Tuning a nanobody against a CopY family regulator

The starting design is a 123-residue nanobody modelled against a CopY family transcriptional regulator, or possibly one domain of it.

Target: MVSARRSPGRLEQDVLDCLASSETALSPREVQDRLAGEYAYTTVMTVLSRLLAKGIVVRHRTGRGFSYELPIPLEQVQASVQARRMRQILDSGGDRSGVLARFVTDLTPEDEQVLLRLLSDADRDDEA

Starting nanobody: QVQLVESGGGLVQAGGSLRLSCAASGRTFSIETMGWFRQAPGKERESVAAIYILYNATHYADSVKGRFTISRDNSKNTVYLQMNSLKPEDTAVYYCAASDKPNPWDDDDFDYWGQGTQVTVSS

Predicted starting complex, target first:
């Protein structure tokens, strides 16, 4: 039996780049066309459904079908998804302060400075 | 169980503004998205705006971009819809909705619904 990991990293990235370069939401057909028909329609549909389930894209009804787009710029999407997962870990552990303390203790000096700057900026820009 | 209560609807002349409020109560800890929908007489309910809490992002229907703003009170489970430059075609019952998904938009993606508030824009 072949346990096929069918995670097409190139296809997924091609779809993400396509959505990132568009100023409007795209249907699966429009994505397929922009990728020069390199992929079958059902293959594009499968990737878009997977991206939707990961929270990476937003889908809206357009006529009888759906159009897809990024909710925020692509470079920020992955960070937001990872931040959501970190939040879920903190929420599930029960000792939020203890987890945060250990996480901070292990920061590199560069990451510590980034965190300090972000916390300082958040105090000034909290209403934005 | 989550309850949503809208307020702020009413009658306004074209070009005017209204601010709708939606207060959420009950078991709200899992809510990741809140949004506004509207339904005009004889038409299907349509998405107006959504606020995605974890992404700190908003999304709008094309028909309201630049005129409507969705916002959230971080200290409360309350969402607002500021409606400016209102037109007669904005006349509808407006519904608040909520979801435990990070990225919903269409009405079948939302789990909880308010009873609606009427907005009437006169010519």
């Amino acid at each position: 039996m072949v346990s096929a990991r069918r995670s097409p990293g190139r296809l997924e990235q091609d779809v993400l780049d396509c959505l990132a370069s568009s100023e409007t939401a795209l249907s699966p057909r429009e994505v397929q066309d922009r990728l020069a028909g390199e992929y079958a329609y059902t293959t594009v549909m499968t990737v878009l459904s997977r991206l939707l389930a990961k929270g990476i894209v937003v889908r809206h009804r357009t006529g009888r079908g759906f159009s897809y787009e990024l909710p925020i710029p692509l470079e920020q999407v992955q960070a937001s998804v990872q931040a959501r997962r970190m939040r879920q870990i903190l929420d599930s552990g029960g000792d939020r302060s203890g987890v945060l303390a250990r996480f901070v203790t292990d920061l590199t000096p560069e990451d510590e400075q980034v965190l300090l700057r972000l916390l300082s900026d958040a105090d000034r820009d909290d209403e934005a | 169980q989550v309850q949503l209560v809208e307020s702020g609807g009413g009658l306004v002349q074209a070009g005017g503004s209204l601010r709708l409020s939606c207060a959420a109560s009950g078991r709200t800890f899992s809510i990741e998205t809140m949004g506004w929908f509207r339904q005009a007489p004889g038409k299907e309910r349509e998405s107006v705006a959504a606020i995605y809490i974890l992404y700190n992002a908003t999304h709008y229907a094309d028909s309201v971009k630049g005129r409507f703003t969705i916002s959230r009170d971080n200290s409360k489970n309350t969402v607002y819809l500021q409606m400016n430059s209102l037109k007669p075609e904005d006349t509808a019952v407006y519904y608040c909705a909520a979801s435990d998904k990070p990225n919903p938009w269409d009405d079948d993606d939302f789990d909880y619904w308010g009873q609606g508030t009427q907005v009437t824009v006169s010519s």

Numbering is sequential along each chain, with no antibody scheme. The nanobody's CDR3 lies along the target strand bearing Val58, His60 and Arg61, while CDR2 reaches the target's Gly55, Ile72 and Ser80. All three CDRs meet at Arg84, on a target helix.

Every structure and outcome here is computed, not measured. Each mutant is built on, and compared with, the best design so far: the incumbent.

1. Q: The binder's Trp105, in CDR3, rests against the target's His60. Is binding predicted to be preserved in W105Y? A: No, it's reduced. The mutant has no reliable pose to inspect, but tyrosine's smaller ring may cover the histidine less well than an indole does.

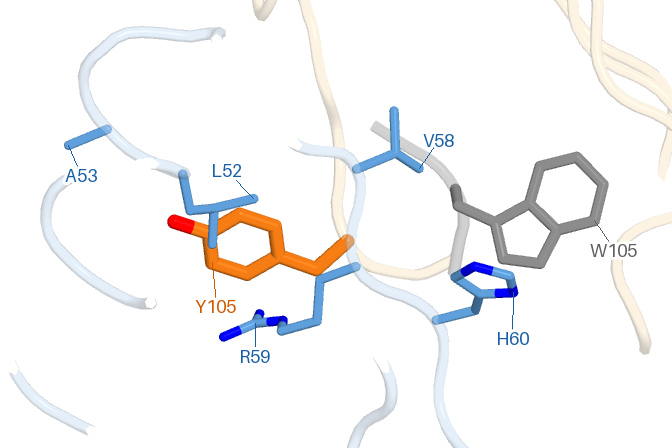
W105Y overlaid near target Val58, Arg59 and His60, with the old side chain gray, the new one orange and target residues blue. Dashes in these pictures mark polar contacts in a single prediction; the text follows the consensus of the predictions, so the two can differ.

2. Q: In the binder, Ala57 grazes target Pro71 and Ile72, Pro102 leans on target Arg84, and Pro104 has no lasting contact. Does A57S+P102G+P104S gain or lose predicted affinity? A: It loses affinity, and its placement is uncertain. Removing both prolines could loosen CDR3, though no single replacement can be blamed.

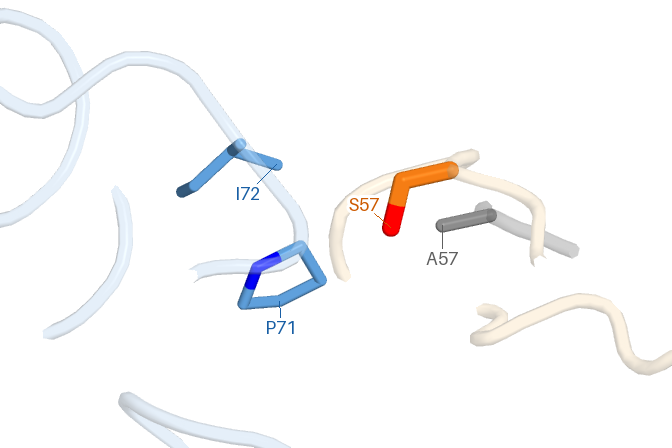
A57S beside target Pro71 and Ile72.

3. Q: The binder's Glu32, in CDR1, packs and forms a salt bridge with target Arg84, while Pro104 and Asp111 in CDR3 make no consistent contact. Any predicted binding penalty from E32D+P104S+D111N? A: None; it's a large bonus, and this mutant becomes the incumbent. Asp32 keeps the salt bridge, Ser104 and Asn111 have no stable partners, and binder Tyr55 picks up target Val77. These modest changes hardly explain the gain, so the credit stays with the trio.

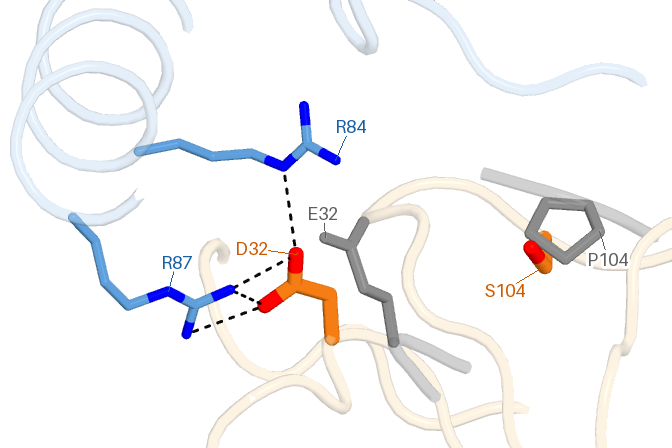
E32D and P104S, with target Arg84 and Arg87.

4. Q: The binder's Pro102 still sits against target Arg84. How does P102G alone fare in the prediction? A: Binding is greatly impaired, and no convincing pose emerges. Glycine gives up both the ring's packing surface and its restraint on the backbone, either of which could matter here.

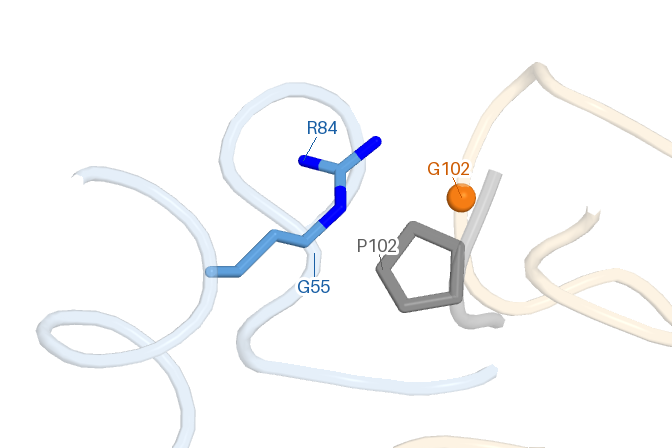
P102G overlaid near target Gly55 and Arg84.

5. Q: The binder's Ser30, in CDR1, has no regular partner on the target. True or false: S30F is predicted to favor binding. A: False; binding is about the same, and the incumbent stays. Phe30 reaches target Asp91, and binder Phe29, Tyr52 and Pro102 add contacts with target Arg87, His60 and Gly55, respectively. More contact need not mean a better design, and a carboxylate is probably an unrewarding partner for a greasy ring.

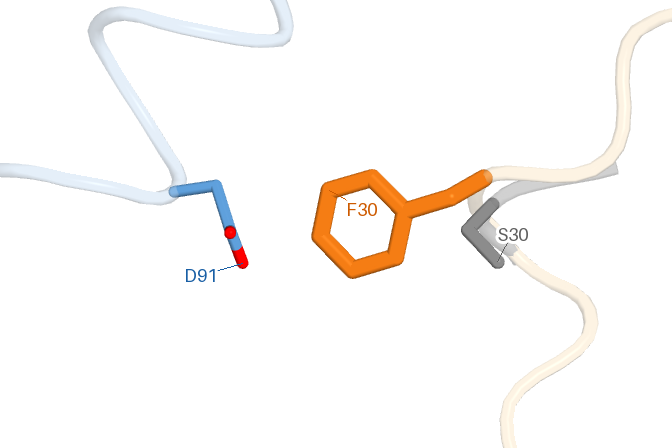
S30F beside target Asp91.

6. Q: The binder's Phe110, in CDR3, makes no sustained contact with the target. Is F110I expected to keep, gain or lose binding? A: It is likely to gain, and becomes the incumbent. Ile110 also stays off the target, so the effect is presumably indirect, perhaps through how the loops settle. Binder Tyr52 now hydrogen-bonds to the backbone of target Arg59, Tyr55 trades target Val77 for Val58, and Ala57 packs against target Pro71. Binder Asp32 loses its bridge to target Arg84.

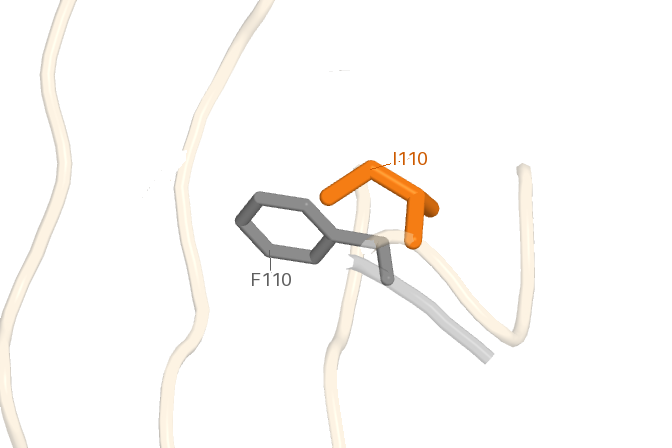
F110I, with no target residue near enough to draw.

7. Q: The binder's Trp105 covers target His60 and pairs its backbone with target Arg59 and Arg61. Does predicted binding survive W105L intact? A: No, it's reduced. Leu105 only brushes Arg59, and new contacts from binder Tyr52 to His60 and Asp32 to target Arg84 do not compensate. With tyrosine also falling short, the large indole seems to matter, perhaps by keeping this backbone seated against the strand.

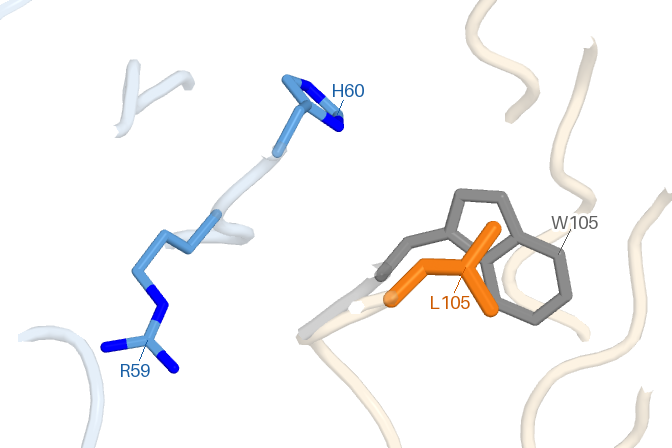
W105L beside target Arg59 and His60.

8. Q: Binder Ile31 skims target Arg87, and Tyr52 contacts target Val58 and Arg59. Binder Tyr55 hydrogen-bonds to the backbone of target Gly55 and nestles among Val58, Pro71, Ile72 and Ser80. Does I31V+Y52L+Y55E gain or lose computed affinity? A: It loses a great deal, leaving no trustworthy pose. Stripping both CDR2 rings and putting a charge in a largely nonpolar patch are plausible causes, but the replacements cannot be separated.

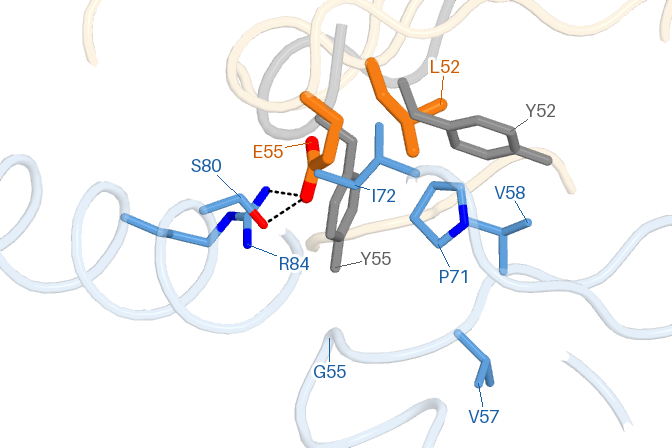
Y55E and Y52L, with target Gly55, Val58, Pro71, Ile72 and Ser80.

9. Q: The binder's Asn103 hydrogen-bonds to the backbone of target Leu52, Val57 and Arg59, and packs against Leu52 and Val58. Any modelled penalty from N103D? A: Yes, a heavy one. The nanobody takes a different pose, with Asp103 against target Leu16, hydrogen-bonded through backbone to Lys54, and close to the like charge of Glu12. Asparagine's amide can donate hydrogen bonds to backbone carbonyls and aspartate cannot, which probably undoes the original anchor.

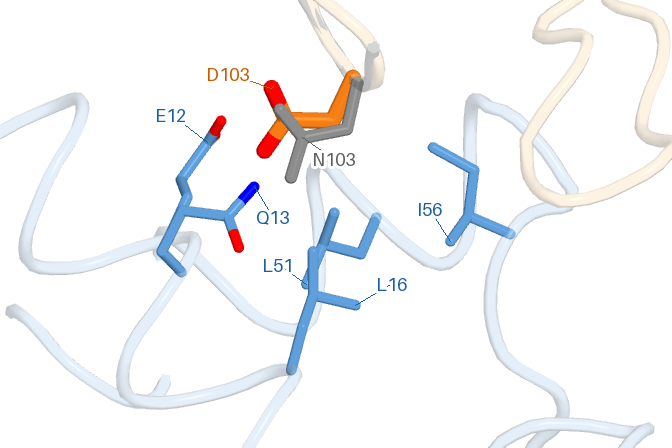
N103D in overlay, with target Glu12, Gln13 and Leu16.

10. Q: The binder's Tyr52, in CDR2, lies on target Val58 and hydrogen-bonds to the backbone of Arg59. What is the predicted outcome of Y52R? A: Severely impaired binding, with no dependable pose. Arginine likely fits the valine less well than a ring does, and brings positive charge to a strand already rich in it.

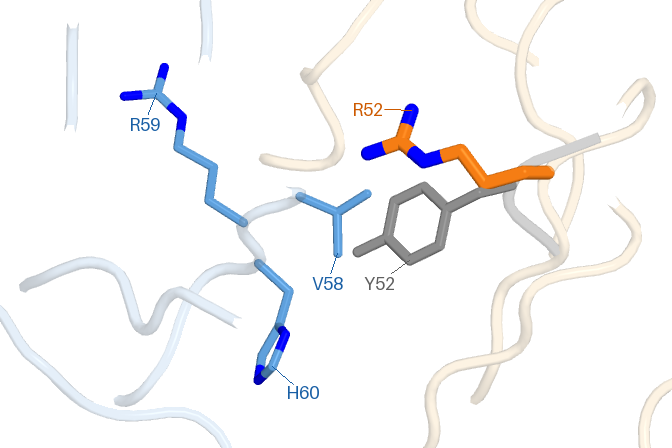
Y52R overlaid near target Val58, Arg59 and His60.

11. Q: The binder's Ala57, in CDR2, sets its methyl group against target Pro71. True or false: A57G is expected to favor binding. A: False; it is expected to disfavor binding. Gly57 scarcely reaches the proline. Even this small nonpolar contact appears useful, although glycine's flexibility may also contribute to the loss.

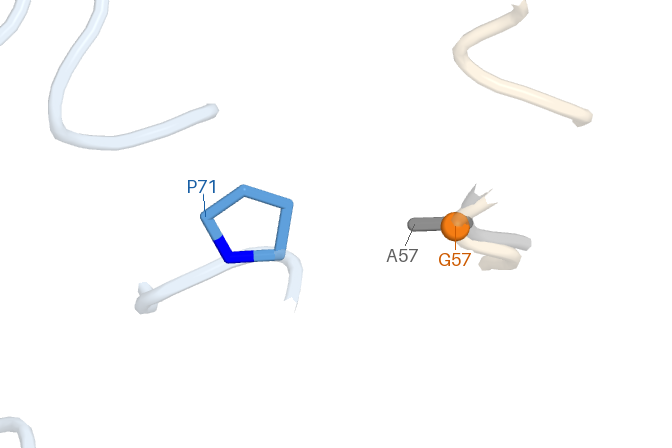
A57G beside target Pro71.

12. Q: Back at binder Tyr52, which bridges target Val58 and the Arg59 backbone, should we expect Y52N to keep, gain or lose binding? A: It is likely to lose badly, and the model cannot place it with confidence. Asparagine is neutral, so charge alone cannot explain this position. Tyrosine's combination of a flat ring and a far-reaching hydroxyl seems to be what fits.

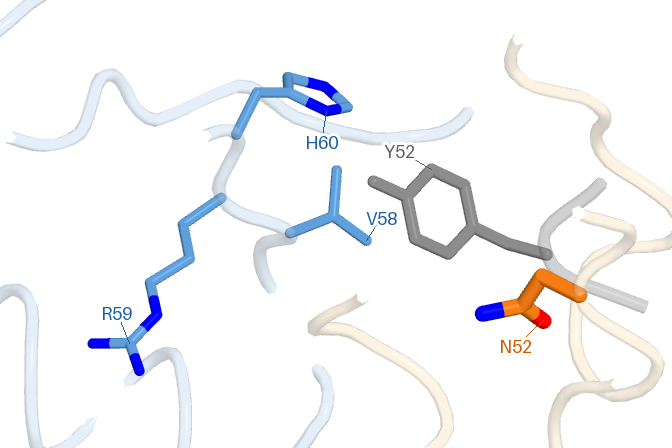
Y52N beside target Val58, Arg59 and His60.

13. Q: The binder's Asp32 now forms a salt bridge with target Arg87. Is modelled binding preserved in the reversion D32E? A: Yes, essentially preserved, and the incumbent stands. The longer Glu32 reaches target Arg84 as well as Arg87, to no clear advantage. Either acid serves in this background, which cautions against crediting the third mutant's gain to E32D alone.

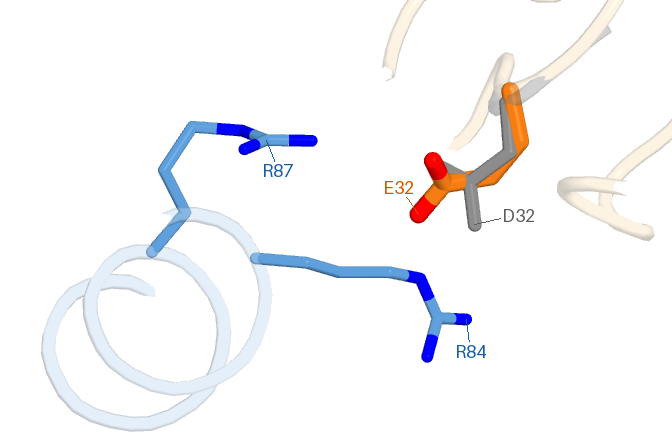
D32E with target Arg84 and Arg87.

14. Q: The binder's Ser104 now touches and hydrogen-bonds to target Arg59. Does S104T gain or lose predicted affinity? A: Neither; affinity is about conserved, and Ser104 stays. Thr104 packs against target Leu52 and Arg59 but lacks the hydrogen bond. Binder Tyr52 switches its hydrogen bond to target His60, and Asp32 regains target Arg84. The exchanges may simply cancel.

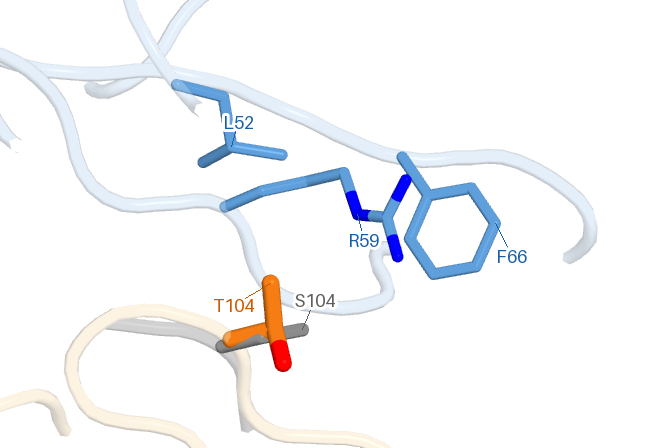
S104T among target Leu52, Arg59 and Phe66.

15. Q: Binder Pro102 lies against target Arg84, just ahead of Asn103 in CDR3. Any predicted penalty from P102I? A: Yes, a large one. Ile102 keeps Arg84 and adds target Gly55, while binder Asp32 regains Arg84. However, Asn103 shifts from target Leu52 toward Gly55 and Val57, and binder Tyr55 loses target Val58. Considering glycine too, the likely lesson is that this position helps seat its neighbor, and nonpolar bulk alone cannot do that job.

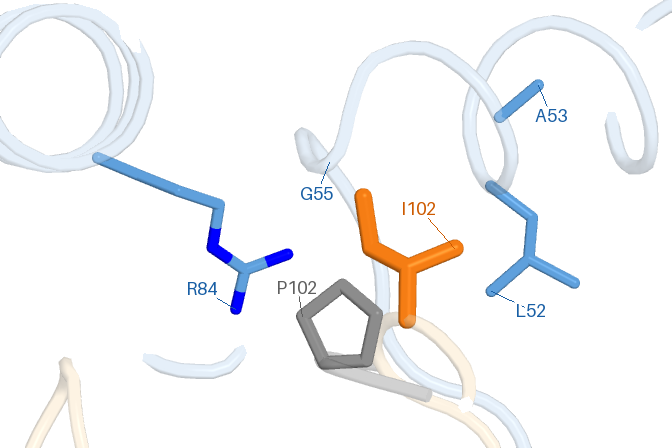
P102I with target Leu52, Gly55 and Arg84.

16. Q: The binder's Leu54, in CDR2, tucks against Ser80 and Arg84 on the target helix. How does L54K come out in the model? A: With strongly impaired binding. Lys54 loses that packing and ends up near target Arg87. Giving up a nonpolar fit while bringing like charges together probably explains the drop.

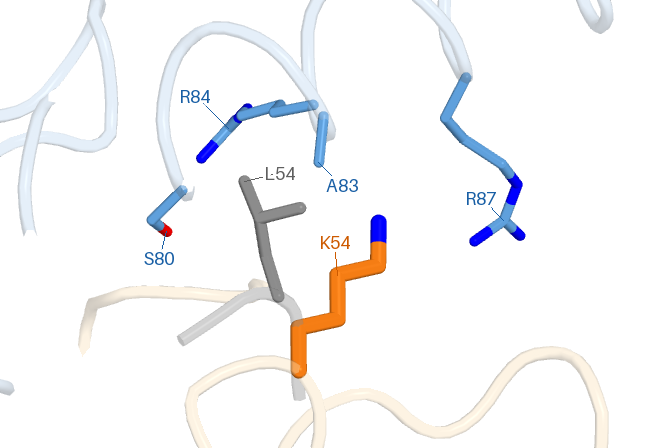
L54K near target Ser80, Arg84 and Arg87.

17. Q: Binder Asp32 pairs with target Arg87, and Pro102 touches target Arg84. Binder Asp106 forms a salt bridge with target Arg61 and packs against it and Phe66. True or false: D32Y+P102E+D106Q should favor binding in the prediction. A: False; binding is about unaffected, and the incumbent remains. Tyr32 lies against Arg87, Glu102 packs and forms a salt bridge with Arg84, and Gln106 hydrogen-bonds to Arg61 while keeping its packing. Proline is thus replaceable in this combination, perhaps because the new charge pair offsets its loss, though no replacement is isolated.

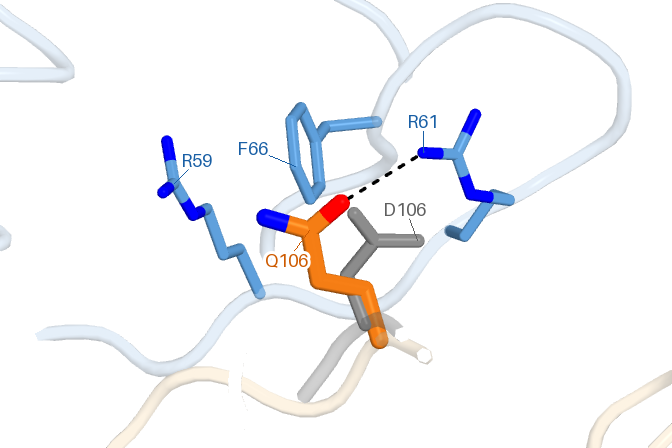
D106Q with target Arg59, Arg61 and Phe66.

18. Q: Binder Phe29 lightly touches target Arg87 and Asp91, Tyr52 holds target Val58 and Arg59, and Asp106 engages target Arg61 and Phe66. Is F29L+Y52D+D106Y expected to keep, gain or lose binding? A: It is likely to lose heavily, with no well-defined pose. The earlier results make the loss of Tyr52 a strong suspect, but the other replacements may share the blame.

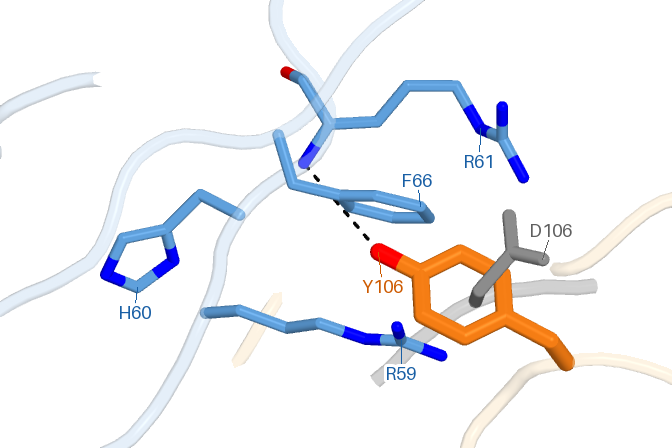
D106Y with target Arg59, His60, Arg61 and Phe66.

The best design overall is the sixth mutant, carrying E32D+P104S+F110I+D111N. It is predicted to bind far better than the start, with moderate confidence in the modelled interface.

Final nanobody: QVQLVESGGGLVQAGGSLRLSCAASGRTFSIDTMGWFRQAPGKERESVAAIYILYNATHYADSVKGRFTISRDNSKNTVYLQMNSLKPEDTAVYYCAASDKPNSWDDDDINYWGQGTQVTVSS

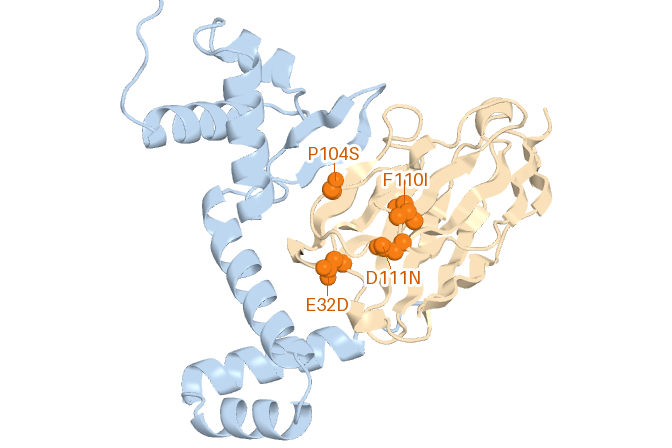
The whole final complex, with the target pale blue, the binder pale orange and side chains that differ from the start as orange spheres.

So what does this target want? The predictions favor a CDR3 that pairs with the target strand from Val58 to Arg61. Binder position 103 needs asparagine's hydrogen-bonding amide, and 105 prefers tryptophan against target His60. Serine or threonine suits 104. Proline is the best-supported choice at 102, with glutamate tolerated in one combination.

In CDR2, the predictions favor tyrosine at 52 over target Val58, leucine at 54 against the helix, and alanine at 57 against target Pro71. Binder Tyr55 fills a largely nonpolar patch, although it is never changed alone. Acids at binder positions 32 and 106 complement the target's arginines, but neutral partners pass in combination. Away from direct contact, isoleucine is preferred to phenylalanine at 110.

The predictions argue against positive charge at binder positions 52 and 54, aspartate at 103, glycine at 57 or 102, isoleucine at 102, and shrinking the rings at 52 or 105. Extra contacts alone bring no dependable gain in modelled binding.